# A nanobody against a norsolorinic acid reductase-like protein

The target is a norsolorinic acid reductase-like protein from sordariomyceta, possibly a single domain of it.

Target sequence: MTSTIVLISGANRGLGKGLLELYLAKPDHIVIAANRDPENAASKALAKLPTGSGSRLIVVKVDASIETDALEAVKTLTSQGIDHIDIVIANAGVSYAWPKVSELKIEDLQGHLVPNVFGVVWLYQATLPLLLKAERPKFATIGSTSGCLEVSCSSRERWYWVLFMIADFKQ

Starting nanobody, numbered sequentially along the chain: EVQLVESGGGLVQPGGSLRLSCVGSGRGFDPLFMGWYRQAPGQEPEFLARIFLNGSIEYADSVKGRFTISRDLAKSTVYLQMDYLKPEDTAVYYCNALLVDTWEEAWGQGTQVTVSS

Predicted structure:
Amino acid sequence: MTSTIVLISGANRGLGKGLLELYLAKPDHIVIAANRDPENAASKALAKLPTGSGSRLIVVKVDASIETDALEAVKTLTSQGIDHIDIVIANAGVSYAWPKVSELKIEDLQGHLVPNVFGVVWLYQATLPLLLKAERPKFATIGSTSGCLEVSCSSRERWYWVLFMIADFKQ
Amino acid sequence: EVQLVESGGGLVQPGGSLRLSCVGSGRGFDPLFMGWYRQAPGQEPEFLARIFLNGSIEYADSVKGRFTISRDLAKSTVYLQMDYLKPEDTAVYYCNALLVDTWEEAWGQGTQVTVSS
């Protein structure tokens, strides 16, 4: 009877947008796009997506490289009447190059670690109070081979789906 | 209830080809990805290939260049084209999918591939 509430970071393109489209087309879903720039063309185009019966889209700002954005987004969502979140999908990341390890610069490494690792933790921490109010909460992260720092690290060995299943936390 | 059904397995000579198919059906069949694994007797399952919702593809190094994954979205079907088959490719081949409603993997029952002279 109540809507399923799904928050997806990095939802304006690529795999995140595909997930958003899939959930938004389902009936009785509130789908939250947590995008780096809610006002860009890609984010605004989300309003025209096919939307299932009783479903709706909310767009909020979350830049995975900014520590405070996730908490501010949760405050915004709460002010709009969101009192729980059933599923959080941490999909935000940055475009990257794959230099050899011998050529890796620290600022490039930091540029990947902050959004891809710290941003996931910040999103988890900010959304946890709303996840704990859900009956069967899920927190999922989508990893990629671009997070592997070793030159020999192949895509198959690092394309693990790292899922944090909050349901076991509530035992 | 989600079901995955593989087909296309069989006996083939070394150097030959096979095309496997996997059809997904049922309530809640909304995959983030669909893919293929194989398991020979007494061994751990081996990842081969998967195709994601956005069309991106991942291959295991052991089969890259010989195996090709593809899909037909209208038929809810994923394919594995296997070329230049070797006796070492003998195994039960499984289809899997990660379902976005549950964030759990669904598995098919497997199809036998035997490469033997």
């Amino acid at each position: 009877m109540t809507s399923t509430i799904v928050l997806i970071s990095g939802a304006n393109r690529g795999l995140g947008k595909g997930l958003l489209e899939l959930y938004l087309a389902k009936p009785d879903h509130i789908v939250i796009a947590a995008n780096r720039d809610p006002e860009n063309a890609a984010s605004k185009a989300l309003a025209k997506l096919p939307t299932g019966s009783g479903s709706r889209l909310i767009v909020v700002k979350v830049d995975a490289s900014i520590e405070t954005d996730a908490l501010e987004a949760v405050k915004t969502l709460t002010s709009q009447g969101i009192d729980h979140i059933d599923i959080v999908i941490a999909n935000a990341g940055v475009s990257y190059a794959w230099p050899k390890v011998s050529e890796l610069k620290i600022e490039d490494l930091q540029g990947h670690l902050v959004p891809n690792v710290f941003g996931v933790v910040w999103l988890y921490q900010a959304t946890l109070p709303l996840l704990l109010k859900a009956e069967r909460p899920k927190f999922a992260t989508i990893g990629s081979t671009s997070g592997c720092l070793e030159v020999s690290c192949s895509s198959r060995e690092r394309w693990y789906w790292v899922l944090f299943m909050i349901a076991d936390f509530k035992q | 209830e989600v079901q995955l059904v593989e087909s296309g397995g069989g006996l083939v000579q070394p150097g030959g080809s096979l095309r496997l198919s996997c059809v997904g059906s049922g309530r809640g069949f909304d995959p983030l990805f669909m893919g293929w694994y194989r398991q020979a007797p007494g061994q751990e399952p081996e990842f081969l290939a998967r195709i994601f919702l956005n069309g991106s593809i991942e291959y295991a190094d052991s089969v890259k260049g010989r195996f090709t994954i593809s899909r037909d979205l209208a038929k809810s079907t994923v394919y594995l084209q296997m070329d230049y088959l070797k006796p070492e490719d003998t195994a039960v081949y499984y289809c899997n999918a990660l379902l976005v409603d549950t964030w759990e993997e669904a598995w098919g029952q497997g199809t036998q591939v035997t490469v033997s002279s």

All structures and effects described here are computed, not measured, and each outcome is a prediction based on the modelled interface.

## The binder's CDR loops

What happens when the binder's CDR2 takes three substitutions at once, Phe52Trp, Asn54Asp and Glu58Asp?

Prediction: affinity is higher, and all three are carried forward. The binder shifts on the target. Phe52 lay against target Leu15 and Trp161, while the larger Trp52 keeps only Leu15. Asp54 preserves the contact Asn54 made with target Leu15, adds target Gly14 and forms a hydrogen bond to the Leu15 backbone. Position 58 has no consistent partner before or after. The new bond may help, but no single substitution can be credited.

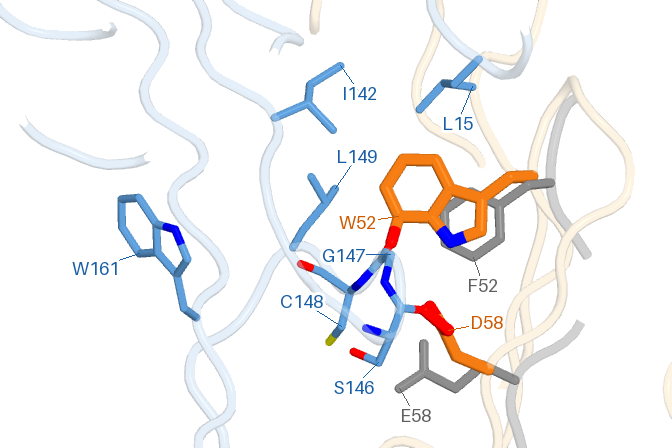
Phe52Trp and Glu58Asp with target residues including Leu15, Ile142 and Trp161; old side chains are gray, new ones orange and the target's residues blue. In every panel, a dashed line is a polar contact in that particular model; some don't hold up in repeat predictions, and the text doesn't count them.

How does Leu98Phe, in the binder's CDR3, compare with the best design so far?

Prediction: affinity is lower, so Leu98 stays. Neither side chain holds a lasting contact with the target here, although the binder settles differently with phenylalanine. The contacts do not explain the loss.

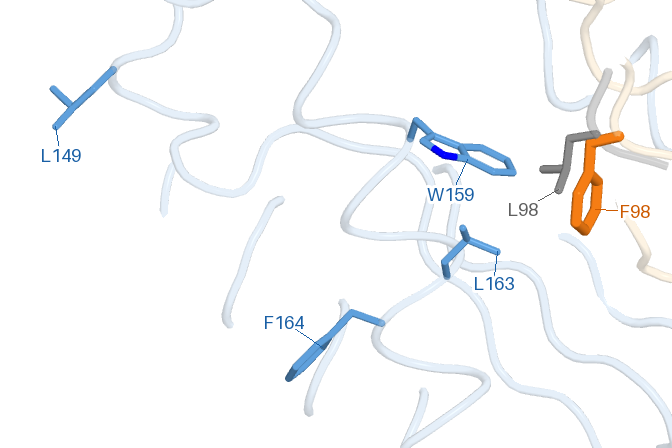
Leu98Phe with target Leu149, Trp159, Leu163 and Phe164.

What of a candidate that combines Leu32Met and Phe33Arg in CDR1 with Asp58Asn in CDR2?

Prediction: affinity is far lower, and none of the three is kept. Binder Leu32 had rested on Leu15 and Leu19 of a target helix, while Phe33 and Asp58 had no regular partners. The new complex cannot be modelled reliably. A charged arginine beside a hydrophobic contact could be costly, but the three effects cannot be separated.

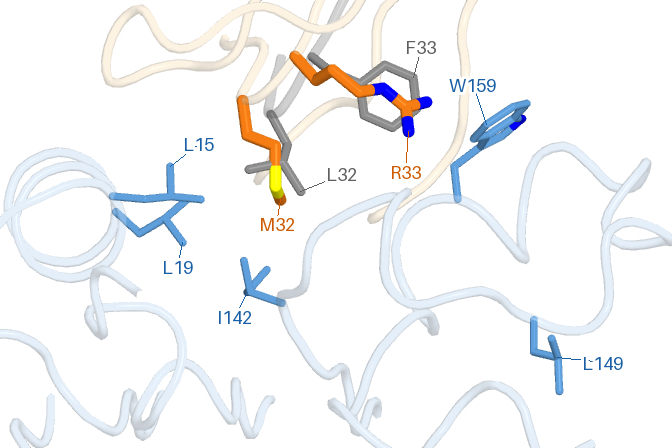
Leu32Met and Phe33Arg with target Leu15, Leu19, Ile142, Leu149 and Trp159.

## CDR2 positions 58 and 54

Does it matter if the binder's Asp58Glu restores the original glutamate?

Prediction: affinity is about the same, and Asp58 remains. The longer side chain reaches target Trp159, where aspartate had no stable contact. Meanwhile the binder moves, and its Asp54 loses the hydrogen bond to the target's Leu15 backbone. Gain and loss may cancel. Either way, the first candidate's improvement does not appear to depend on shortening residue 58.

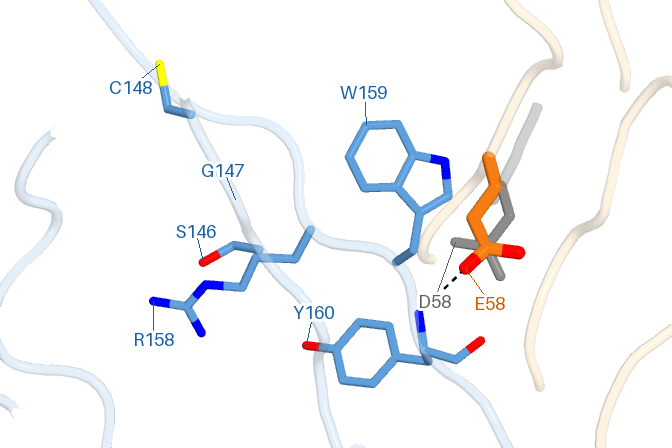
Asp58Glu with target residues including Arg158, Trp159 and Tyr160.

What does Asp54Ile do in the binder's CDR2?

Prediction: affinity falls a long way, and the substitution is dropped. Asp54 sat against target Gly14 and Leu15, where a loop runs into the helix, and bonded to the backbone there. With isoleucine, no dependable binding arrangement emerges. Exposed backbone amides at the start of a helix often welcome a short acidic side chain, and a hydrocarbon cannot accept their hydrogen bonds.

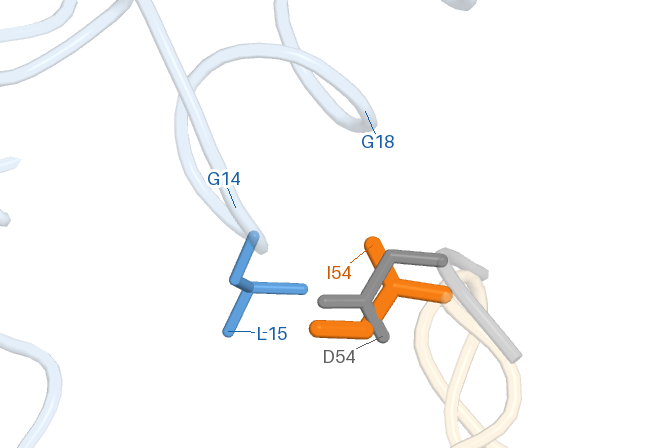
Asp54Ile with target Gly14, Leu15 and Gly18.

And Asp54Leu, which branches one carbon farther from the backbone?

Prediction: affinity is again far lower, so Asp54 stays. The binder's placement is too uncertain to show what replaces the contacts with target Gly14 and Leu15. Two differently shaped hydrophobic residues fare alike, which suggests that this spot prefers polarity. The hydrogen bond may not be the whole reason, since the Asp58Glu candidate loses it at no net cost.

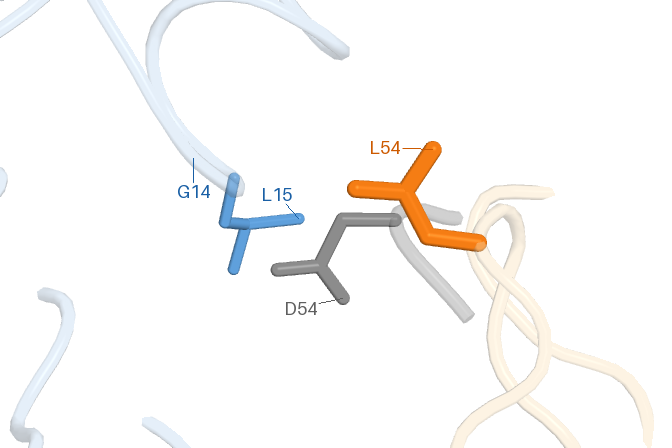
Asp54Leu with target Gly14 and Leu15.

## CDR1 and CDR3 along the target helix

How does the binder respond to Leu32Ile in CDR1?

Prediction: affinity rises, making this the best design so far. Leucine touched both Leu15 and Leu19 of the target, and isoleucine touches only Leu19, so added contact at this position cannot explain the gain. Isoleucine is similarly hydrophobic but branches closer to the backbone, and it may seat the loop more comfortably against the helix.

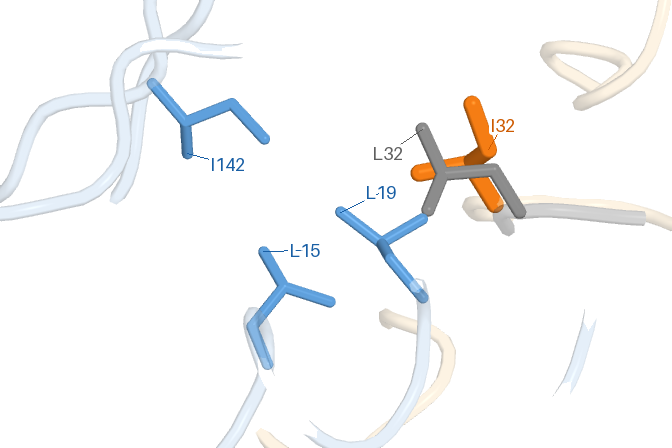
Leu32Ile with target Leu15, Leu19 and Ile142.

What follows from lengthening an acidic side chain in CDR3 with Asp101Glu?

Prediction: affinity is essentially unchanged, and Asp101 is retained. Both binder residues form a salt bridge with target Lys26, in the loop after the helix, and glutamate also lies against that lysine. A flexible lysine can probably meet a carboxylate at either distance.

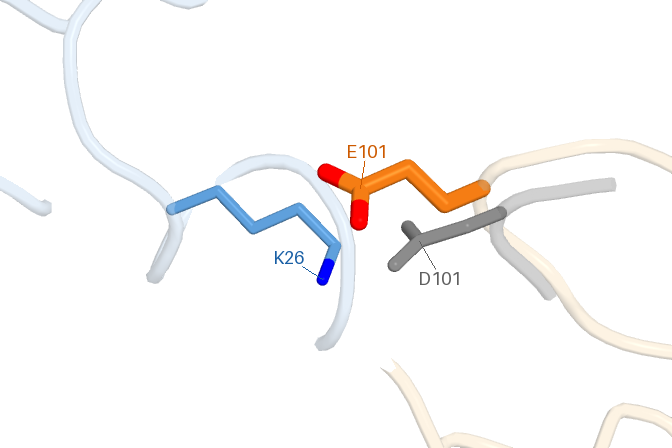
Asp101Glu with target Lys26.

## CDR2 and CDR3 beside the target's strands

What does Asp54Ile do now that the binder carries Ile32?

Prediction: affinity is lower, and aspartate keeps its place. In the best design so far, Asp54 has a salt bridge to target Arg158 as well as its bond to the Leu15 backbone. Ile54 still touches target Gly14 and Leu15 but makes neither polar interaction. The binder also shifts, so its Phe33 leaves target Tyr160 and its Trp52 leaves target Ile142 and Arg158. The penalty is smaller than before, but again points to a preference for polarity.

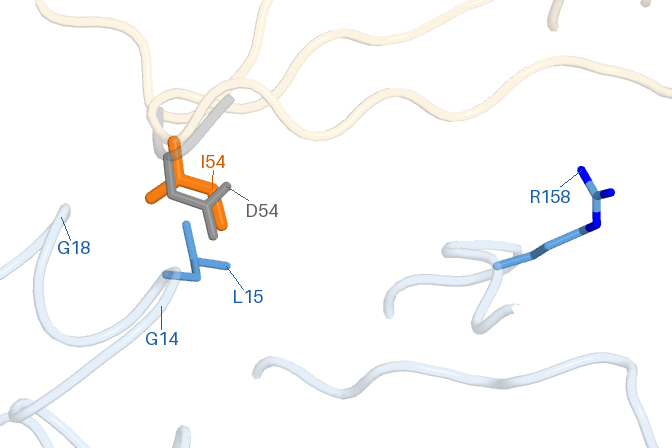
Asp54Ile with target Gly14, Leu15, Gly18 and Arg158.

What if Trp52Arg puts a positive charge in the binder's CDR2?

Prediction: this candidate has much lower affinity and is set aside. Trp52 spanned the target's helix and strands, touching Leu15, Ile142, Arg158 and Tyr160, whereas arginine keeps only Leu15. As the binder moves, its Phe33 loses target Tyr160, and its Asp54 and Ser56 lose their polar links to target Arg158. Arginine probably replaces the broad ring poorly, and it may also be repelled by Arg158.

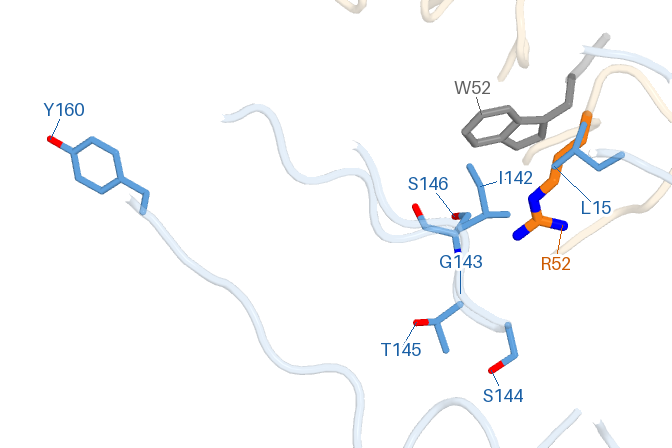
Trp52Arg with target residues including Leu15, Ile142 and Tyr160.

How does the shortening substitution Glu105Asp fare in CDR3?

Prediction: affinity drops, so Glu105 stays. The binder's glutamate formed a hydrogen bond with Tyr160 on a target strand, while aspartate has no persistent contact. The charge is the same, so reach is the likely difference. A tyrosine ring is less able than a lysine to bend toward a shorter partner.

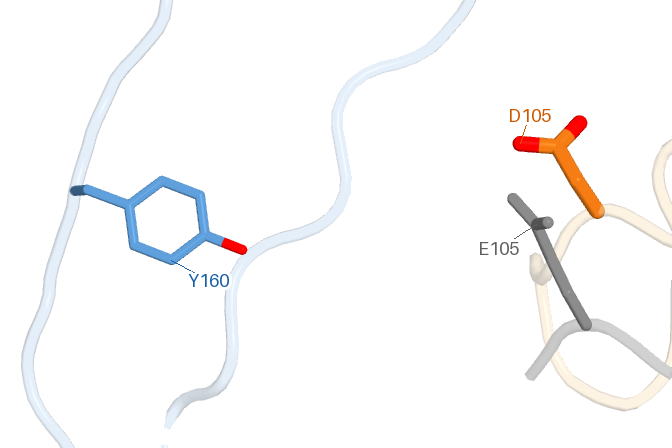
Glu105Asp with target Tyr160.

## CDR2 and CDR1 facing the helix

What comes of Leu53Val in the binder's CDR2?

Prediction: affinity is higher, and Val53 joins the best design so far. Leucine touched target Leu15, Gly18, Leu19 and Leu22, while valine keeps Gly18 and Leu22. Elsewhere two salt bridges form, from binder Arg50 to target Glu157 and from binder Asp58 to target Arg158. In exchange, binder Asp54 loses its salt bridge to Arg158, Trp52 leaves target Tyr160, and Trp103 leaves target Ile87. A smaller side chain against the helix may let CDR2 settle into better charge pairings.

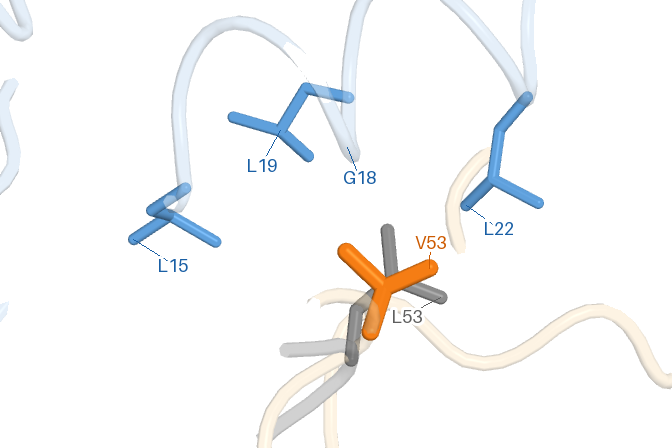
Leu53Val with target Leu15, Gly18, Leu19 and Leu22.

What is the effect of Pro31Arg in CDR1?

Prediction: affinity goes down, and Pro31 remains. Both side chains only graze target Leu22, and binder Val53 even gains a contact with target Leu19. The contacts therefore leave the result unexplained, though proline may help hold the loop in shape.

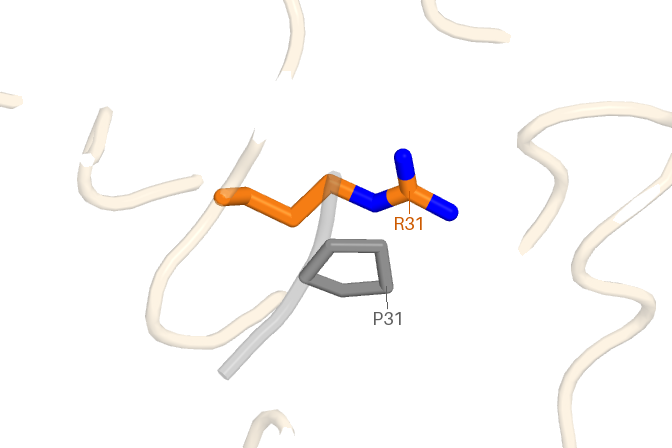
Pro31Arg, with no target residue near enough to be drawn.

## Aromatic positions in CDR3 and CDR2

How does Trp103Phe, one aromatic residue for another in CDR3, affect the binder?

Prediction: affinity is far lower, so tryptophan stays. Trp103 lay across Ile89, Lys138, Ala140, Ile142 and Val162 of the target's strands and formed a hydrogen bond with target Tyr23. Phenylalanine keeps most of that packing and adds target Ile87 and Phe164, while binder Val53 picks up target Leu19. However, the Ile142 contact and the hydrogen bond are lost. The site seems to favor the larger indole ring and its NH donor.

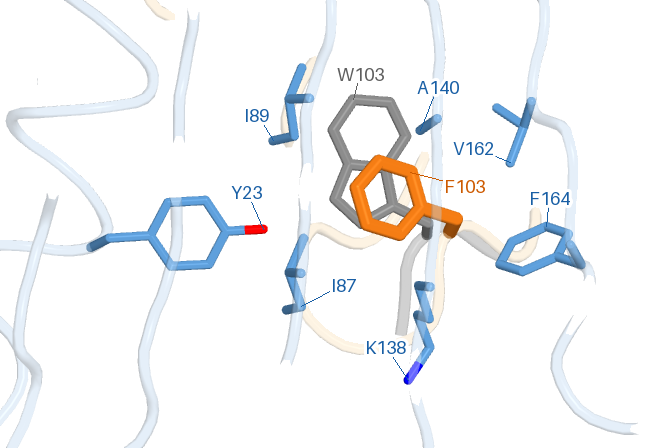
Trp103Phe with target Tyr23, Ile87, Ile89, Lys138, Ala140, Val162 and Phe164.

And if Trp103Ala removes the ring altogether?

Prediction: here too affinity is much lower, and the candidate is discarded. The model finds no convincing placement for the binder. A methyl group can neither cover the target's strands nor bond to its Tyr23, which fits the view that Trp103 is an anchor.

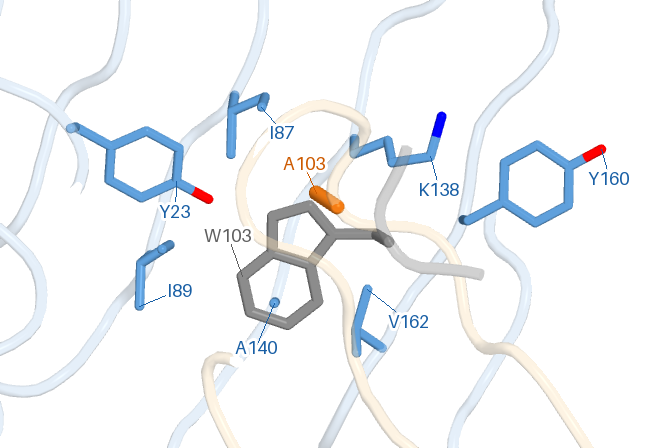
Trp103Ala with target Tyr23, Ile87, Ile89, Lys138, Ala140, Tyr160 and Val162.

What does removing a hydroxyl with Tyr59Phe do in the binder's CDR2?

Prediction: affinity hardly changes, and Tyr59 is kept. Tyrosine had no sustained contact, and phenylalanine merely brushes target Ser155 and Arg156. The hydroxyl appears to contribute little at this edge of the interface.

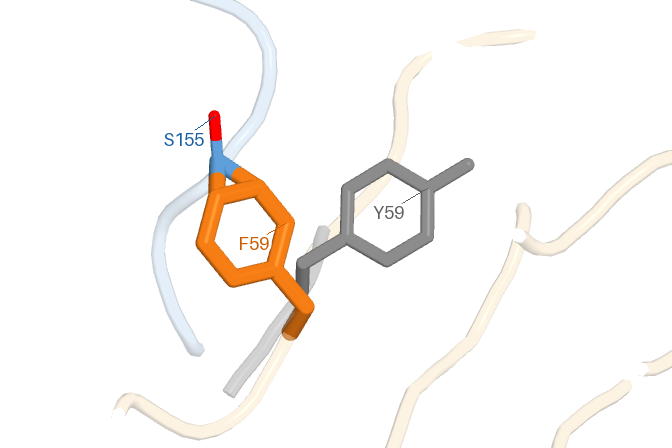
Tyr59Phe with target Ser155.

## The resulting interface

The best design overall carries Leu32Ile, Phe52Trp, Leu53Val, Asn54Asp and Glu58Asp. Its interface is modelled with confidence, and its predicted affinity is far higher than that of the starting nanobody.

Final sequence: EVQLVESGGGLVQPGGSLRLSCVGSGRGFDPIFMGWYRQAPGQEPEFLARIWVDGSIDYADSVKGRFTISRDLAKSTVYLQMDYLKPEDTAVYYCNALLVDTWEEAWGQGTQVTVSS

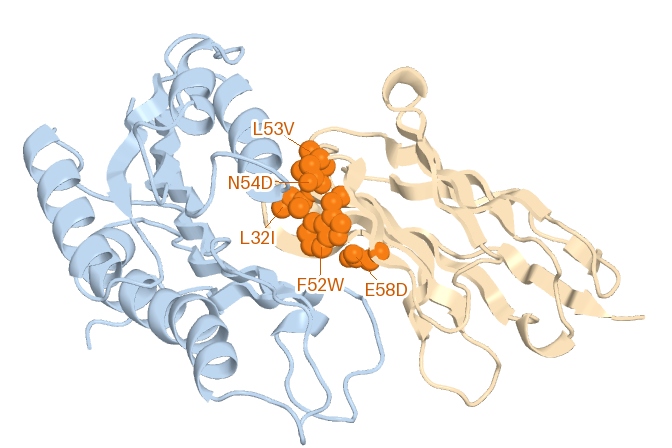
The whole final complex, with the target pale blue, the binder pale orange and the side chains that differ from the start as orange spheres.

What does this target want from a binder? The predictions favor tryptophan at two binder positions. Trp103 covers the target's strands and bonds to Tyr23, and Trp52 reaches from target Leu15 to Ile142 and Arg158. Along the helix they favor compact hydrophobic side chains, with binder Ile32 on target Leu19 and Val53 on target Gly18 and Leu22. Binder Val100, never varied, also lies against target Leu22 and Tyr23.

Around this core, the models favor well-placed polar groups. Binder Asp54 meets the target's Leu15 backbone, and position 105 needs the length of glutamate to reach target Tyr160. Target Lys26 pairs with binder Asp30 and with either acid at 101. Binder Arg50 and Asp58 complement target Glu157 and Arg158.

The predictions argue against isoleucine or leucine at binder position 54, arginine at 52 or 31, phenylalanine at 98, and a smaller side chain at 103 or 105. They also caution against equating more contact with a better fit, since both single substitutions that raise predicted affinity touch less of the target than the leucines they replace.